# Reading mutations in a minibinder for an NAD-binding protein

The target is an NAD-binding protein from Actinomycetes, possibly a single domain of it. The site is built mostly from helices, with a few loop residues, and mixes hydrophobic and polar side chains.

Target sequence: MGQALATVQPVLEAFSKKVSHMGAAGSGQTGKLINNALLMMNQKNVQDILALASKLDLDLGALTDLLLSGTGRSFALEALTGAVTTTNADHLNVLQIIDMDLFAEAMTSLGQDIAAIDDYARAGASGLPFAAHLIARVPHP

Starting minibinder, 67 residues in three helices: SRVGIILQFILQALVSAEELDSEVRREVLEIFKEDLKEFMEKEDFDPEDRELAEEVIEMIEEELEEV

Structure prediction before any mutation:
């Protein structure tokens, strides 16, 4: 166990307990892997819709505000508009691919055929830089 | 809460960064430290979330200073 991991782990454990206390109960390691795969699939959905909106020359700032207020709202959309930047998007892509490698390894060890999920989710991760640049293109008046 | 969602997203990414080569990991740590500081300026964090975020920033800074 490296020095860096030992330093960060107590803080991550405290945050994880706080999040569990506030909402979710009973999720296991497999549940977290499935959650992350779903997040990345939802990223793909958001990216495809934003790409369509861009081709229609819609105001993406106004559109994302509208979507966040309605039934099309999702964590993926919130993260894409609030946490993903043109500076961090390439790194987030790499980190999400690491998560998908763990997902694929776990599901393969359980004998599951997840190729379609894997392909779709990885496209959601690799599309983050594109989506970040789309949102950043909103002109300043 | 939206703040809790953003914090969870960033912290999960930082855990995955342990798999990276040390030079790339240093770059990622610096970028996410700056992102977290900006989120704390722009978002309305409750005191517990702000304190946790500040602890994460301090630990990142310690990581960046160690050999």

Every structure and outcome here is a computed prediction, not a laboratory measurement. Each mutant is made from, and compared with, the best design so far, called the baseline. Mutations always refer to the binder. The first baseline is the starting design, which cannot be placed on the target with confidence.

## A13T + L20V

A13 lies in binder helix 1 and L20 in the following loop, neither with reliable contacts. What do two β-branched replacements do?

Result: The mutant ranks worse. Its placement remains uncertain, so contacts cannot explain the decline.

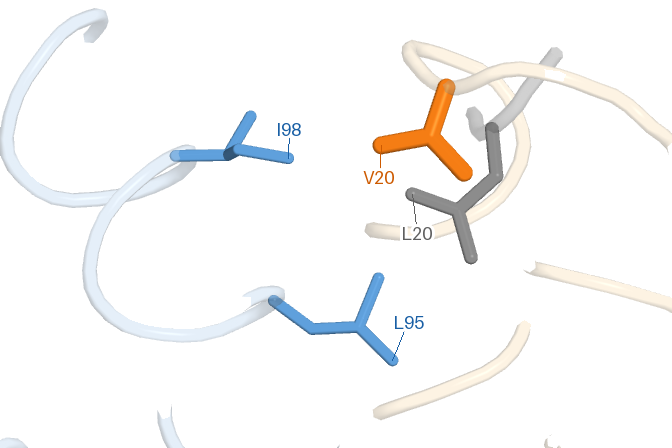
L20V near target L95 and I98, with the old binder laid onto the new pose; the old side chain is gray, the new one orange and target residues blue. Each close-up shows one of several predicted models, with close polar atoms joined by dashes; a bond that most other predictions lack is treated as absent in the text.

## R2F + E19K

R2 and E19 sit at opposite ends of helix 1, with no established partners. How does an aromatic ring at one end fare alongside a charge reversal at the other?

Result: This pair ranks worse, with no dependable binding mode to show why.

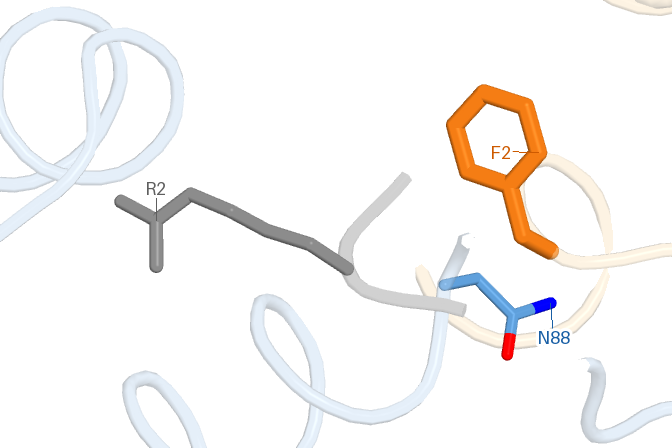
R2F near target N88, with the old binder laid onto the new pose.

## R2Y + E18L

The contacts of R2 and E18, both in helix 1, are unknown. What comes of trading their charges for tyrosine and leucine?

Result: Binding is predicted to weaken. The binder's position is still unresolved, and the cause unclear.

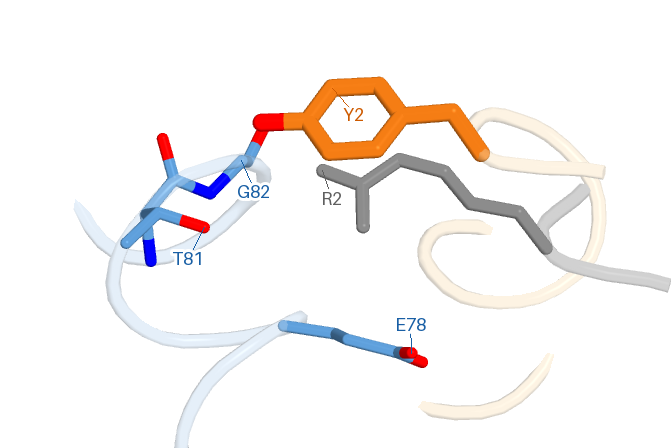
R2Y with target E78, T81 and G82.

## V28T + I31T

V28 and I31 are hydrophobic residues a turn apart in helix 2, without known partners. What happens when both become threonine?

Result: The mutant ranks far better, gains a confident pose and becomes the baseline. Both threonines touch and hydrogen-bond to target H91, and T31 also meets target N88. Threonine keeps the branched shape while adding a hydroxyl, which probably suits this polar patch. Neither mutation can be credited alone.

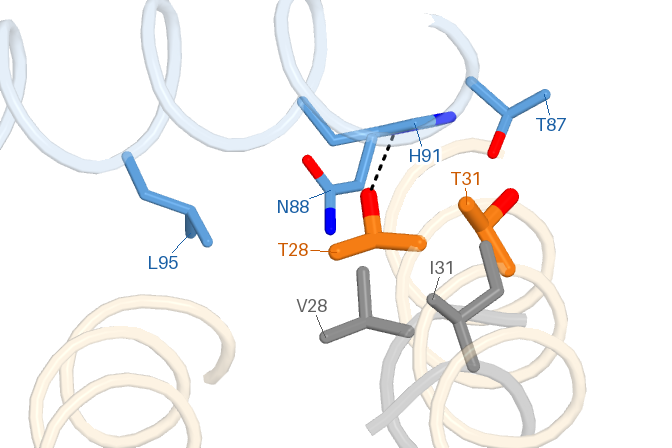
V28T and I31T with target T87, N88, H91 and L95.

## F9I + Q12F + M59L

In helix 1, F9 nestles among target L39, F75, A79, A83, V84 and L92, while Q12 hydrogen-bonds to target N36. M59, in helix 3, touches target A4 and V8. How does replacing all three turn out?

Result: Predicted binding is far weaker, and the pose becomes unreliable. Isoleucine may underfill the hydrophobic pocket, and phenylalanine cannot make the glutamine's hydrogen bond, but any of the mutations could be responsible.

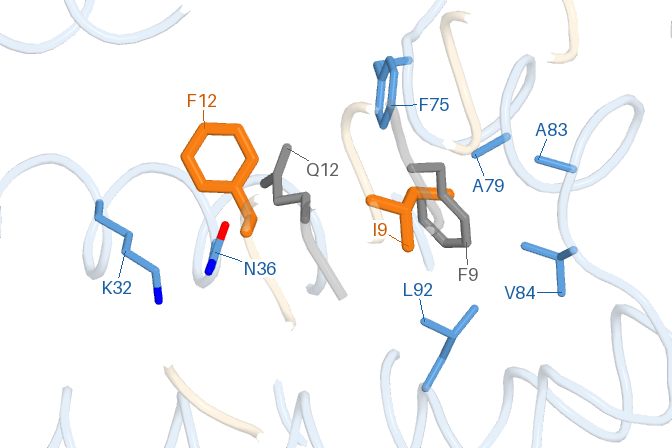
F9I and Q12F with target K32, N36, F75, A79, A83, V84 and L92.

## R2M + V15D

In helix 1, R2 hydrogen-bonds to the backbone of target T81, and V15 grazes target K32. What follows from removing a positive charge and adding a negative one?

Result: The mutant ranks better and is the new baseline. M2 rests against target G82, D15 forms a salt bridge with target K32, and binder I5 gains contact with target A79. The charge pair is a plausible source of the gain, though M2 may share in it.

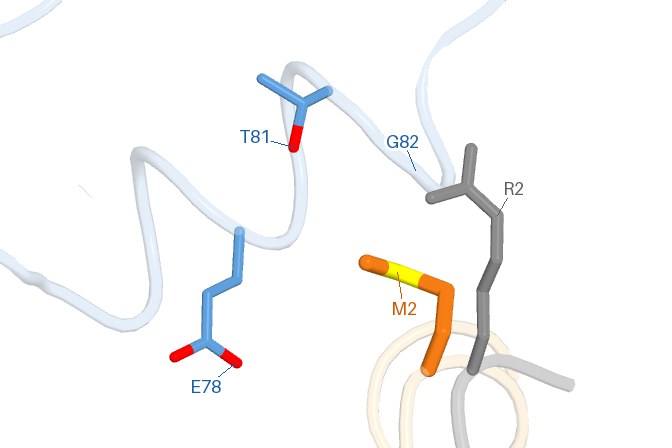
R2M with target E78, T81 and G82.

## S16T + E19R

Late in helix 1, S16 hydrogen-bonds to target D99 and E19 leans on target I98. How do threonine and arginine compare?

Result: They rank worse together. T16 keeps the bond and touches target L95 and I98, while R19 extends to target L102. However, the binder shifts, loosening F9 from target L39 and D15 from target K32. Those losses may outweigh the local gains.

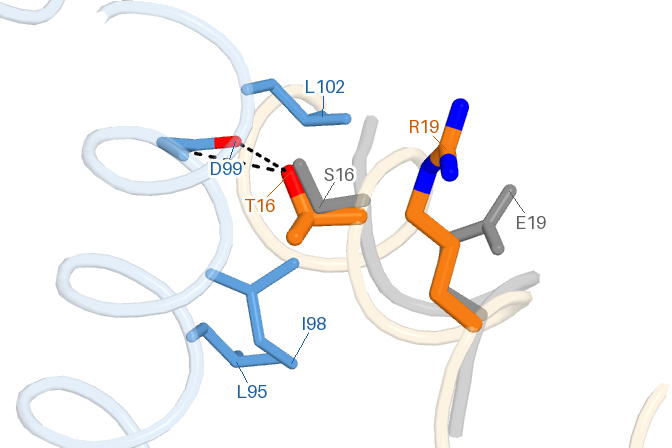
S16T and E19R with target L95, I98, D99 and L102.

## S16T + T31I

S16 bonds to target D99, while T31 touches target T87, N88 and H91 and hydrogen-bonds to the histidine. What if threonine at 16 accompanies a return to isoleucine at 31?

Result: The ranking is far worse. T16 keeps its bond, but I31 touches target N88 and H91 without one. The binder moves, giving up its D35 bond to target T85 and its D15 packing against target K32, although helix 3 gains contacts. The missing hydroxyl at 31 is a likely contributor.

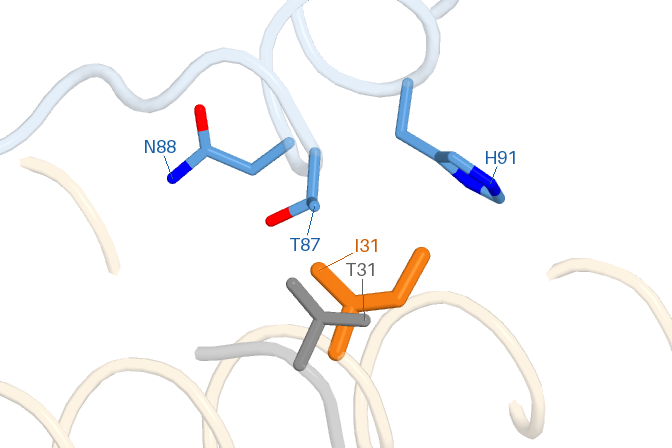
T31I with target T87, N88 and H91.

## I5K + D15V

I5, in helix 1, lies against target F75, E78 and A79, and D15 pairs with target K32. What is the effect of lysine at 5 and valine at 15?

Result: The mutations are predicted to weaken binding. K5 touches target F75 and forms a salt bridge with target E78, while V15 meets target V19 instead of K32. As the pose shifts, binder M2 and Q8 lose contact with target G82 and F75, respectively. The new salt bridge apparently does not repay these losses.

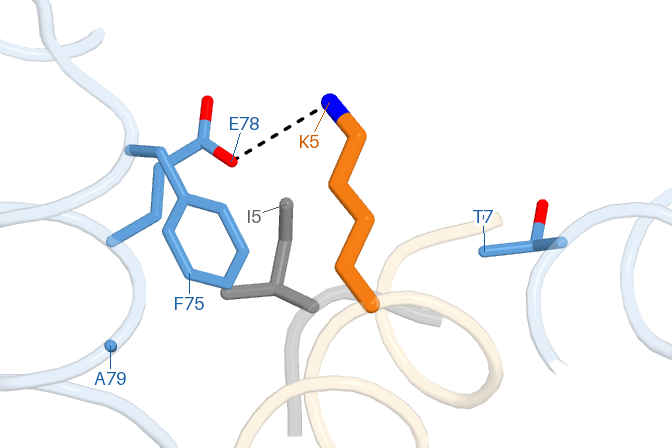
I5K with target T7, F75, E78 and A79.

## I5L + E18Q

I5 contacts target F75, E78 and A79, whereas E18 has no persistent partner. How do two conservative substitutions fare?

Result: The mutant ranks worse. L5 retains only target F75, and Q18 stays unengaged. The binder shifts, drawing M2 and I6 off target G82, despite new contacts elsewhere. Branching close to the backbone may matter at position 5.

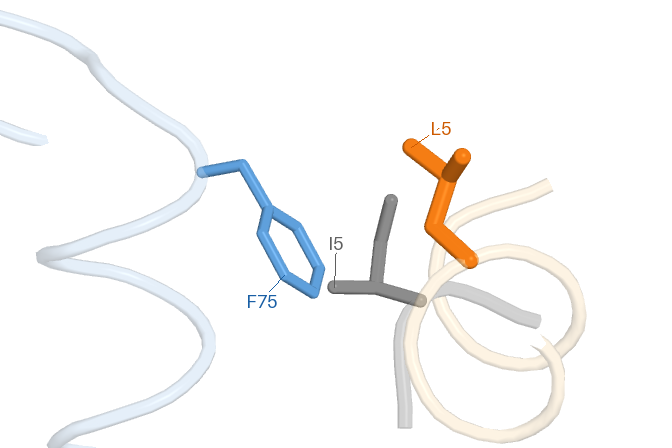
I5L with target F75, the old binder laid onto the new pose.

## E27R + M59L

E27, in helix 2, brushes target H91, and M59 now touches target V11. What do arginine and leucine make of these positions?

Result: A large drop in binding is predicted. R27 still only brushes the histidine, L59 has no lasting contact, and a shift separates binder I6 from target G82. Methionine's reach may be useful, although both M59L mutants carry other changes.

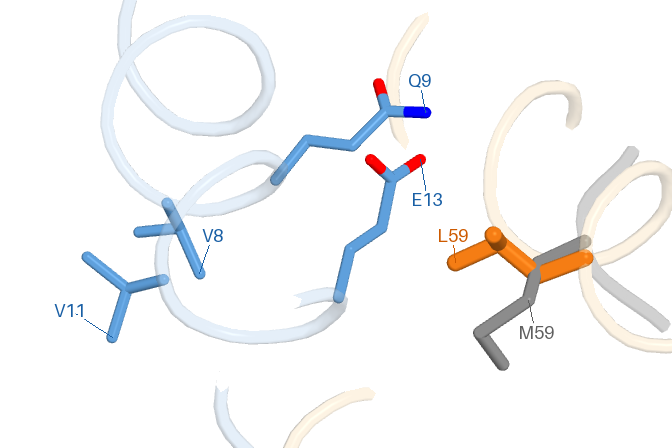
M59L with target V8, Q9, V11 and E13.

## F9L + L20H + L52V

F9 occupies its hydrophobic pocket, L20 lies against target L95 and I98, and L52 in helix 3 touches target F15. What happens when all three change?

Result: This mutant ranks far worse and cannot be placed reliably. Smaller side chains at 9 and 52 and a polar one at 20 probably erode hydrophobic packing, in unknown proportions.

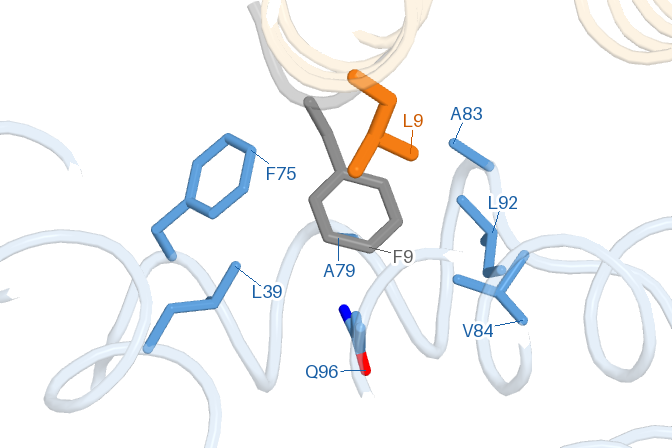
F9L with target L39, F75, A79, A83, V84, L92 and Q96.

## I5H + L20W

I5 sits against target F75, E78 and A79, and L20 against target L95 and I98. How do rings fare in place of these aliphatic side chains?

Result: Predicted binding weakens sharply, and confidence in the pose is lost. The rings may fit poorly, but no trustworthy contacts are available to confirm it.

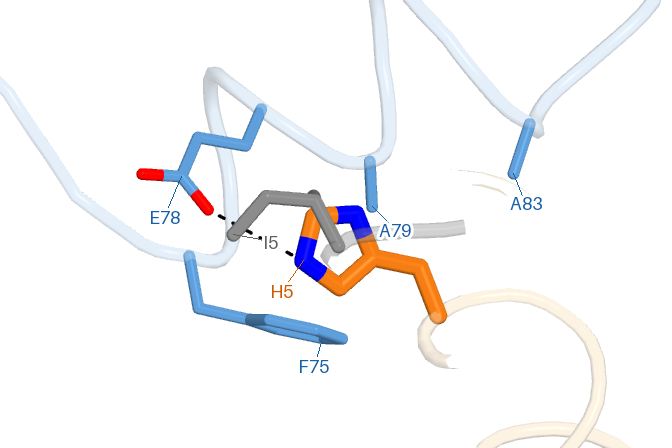
I5H with target F75, E78, A79 and A83.

## I6V + Q12N

In helix 1, I6 touches target G82 and A83, and Q12 hydrogen-bonds to target N36. What does shortening each by one carbon do?

Result: The mutant ranks better and takes over as baseline. V6 and N12 keep the same partners while the pose shifts. Shorter side chains may seat the helix more comfortably, though the contacts alone do not explain the gain.

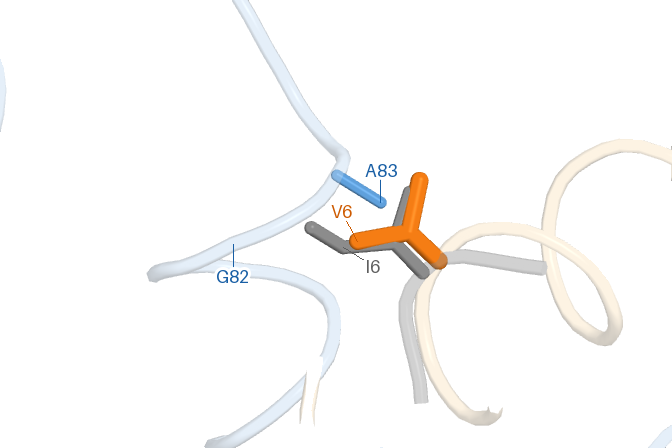
I6V with target G82 and A83.

## I5T + E19R + K33I

I5 now touches target F75 and E78, E19 meets target I98, and K33 in helix 2 has no stable contact. How does this combination compare?

Result: It is predicted to strengthen binding, so all three mutations carry forward. T5 touches target F75, E78 and A79 and hydrogen-bonds to E78, which binder M2 now also contacts. R19 spans target I98 and L102, while I33 remains unengaged. Threonine plausibly helps by keeping isoleucine's branching and adding a hydroxyl. E19R also appeared in a worse mutant, so its contribution is uncertain.

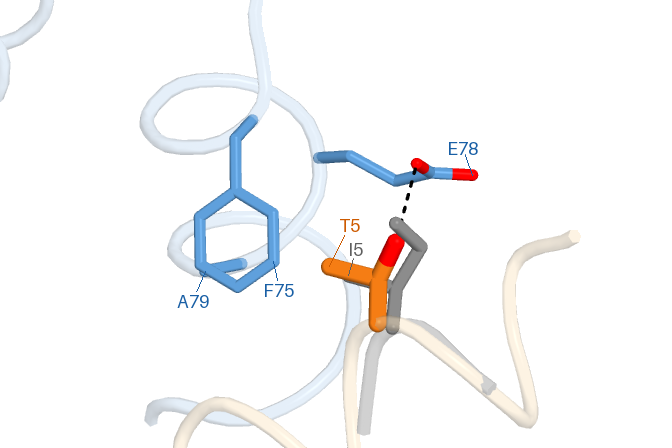
I5T with target F75, E78 and A79.

## S16T + D46T

S16 touches target I98 and bonds to target D99, while loop residue D46 has no regular partner. What does threonine at both positions do?

Result: The ranking is about the same, and the baseline stays. T16 still touches target I98 but bonds to the backbone of target L95 instead, perhaps an even trade. T46 makes no lasting contact. None of the mutants carrying S16T improves on its baseline.

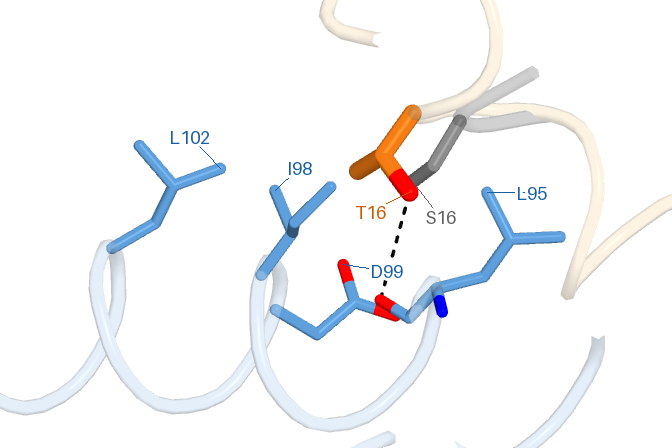
S16T with target L95, I98, D99 and L102.

## A17S + M40L

A17, in helix 1, skims target L95, and M40 in helix 2 has no consistent contact. What changes with serine and leucine?

Result: Predicted binding is essentially unchanged, so the baseline is kept. S17 skims the same residue and L40 stays unengaged. Helix 2 gains contacts with target N88 and H91 while helix 1 loses some with target A4, V8 and V11, changes that may cancel.

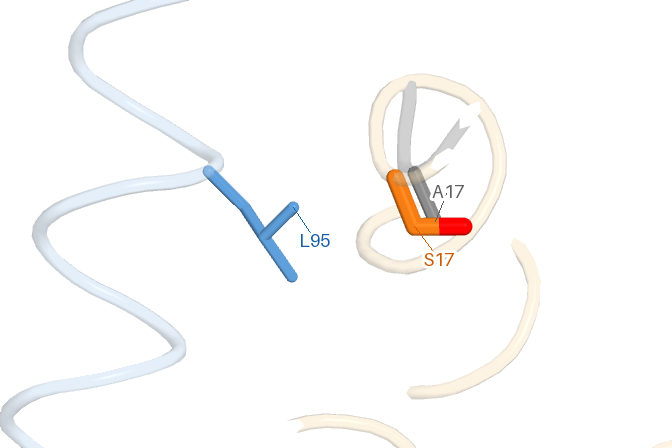
A17S with target L95.

## R19M + T28Y + D35Q

R19 lies along target I98 and L102. In helix 2, T28 bonds to target H91, and D35 to target T85, T87 and N88. How do methionine, tyrosine and glutamine fare here?

Result: The mutant ranks far worse, with no dependable pose. Longer side chains at 28 and 35 may disrupt the close hydrogen bonding, although R19M could also contribute.

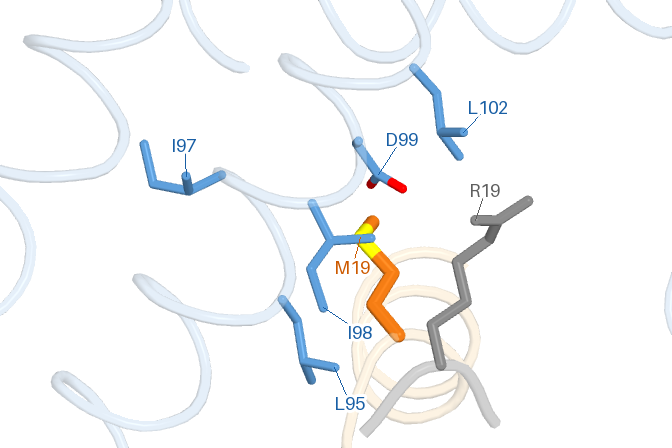
R19M with target L95, I97, I98, D99 and L102, the mutant laid onto the earlier design's pose.

## The best design

The best design carries R2M + I5T + I6V + Q12N + V15D + E19R + V28T + I31T + K33I. It ranks far better than the start, and its predicted interface is confident.

Final sequence: SMVGTVLQFILNALDSAERLDSEVRRETLETFIEDLKEFMEKEDFDPEDRELAEEVIEMIEEELEEV

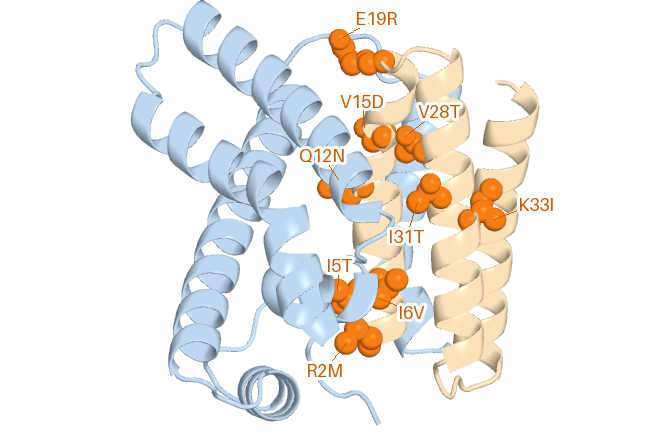
The final complex, with the target pale blue, the binder pale orange and side chains that differ from the start as orange spheres.

## What this target wants

The predictions favor a hydrophobic center supported by well-matched polar contacts. Binder F9 fills the pocket around target L39, F75, V84 and L92. Binder L20 and F32 cover target L95, while L52 and M59 lie along the target's first helix.

On binder helix 2, they favor short polar side chains: threonines at 28 and 31 for target H91, and aspartate at 35 for target T85, T87 and N88. On helix 1, they favor a β-branched residue at 5, with threonine able to bond to target E78, and valine at 6 against target G82 and A83. Asparagine at 12 serves target N36, aspartate at 15 pairs with target K32, and serine at 16 bonds to target D99.

The predictions argue against shrinking binder F9, replacing L20 or M59 with the alternatives tried, putting rings at 5, 12 or 28, and removing the hydroxyl at 31. Because every mutant combines mutations, these preferences for individual positions remain inferences.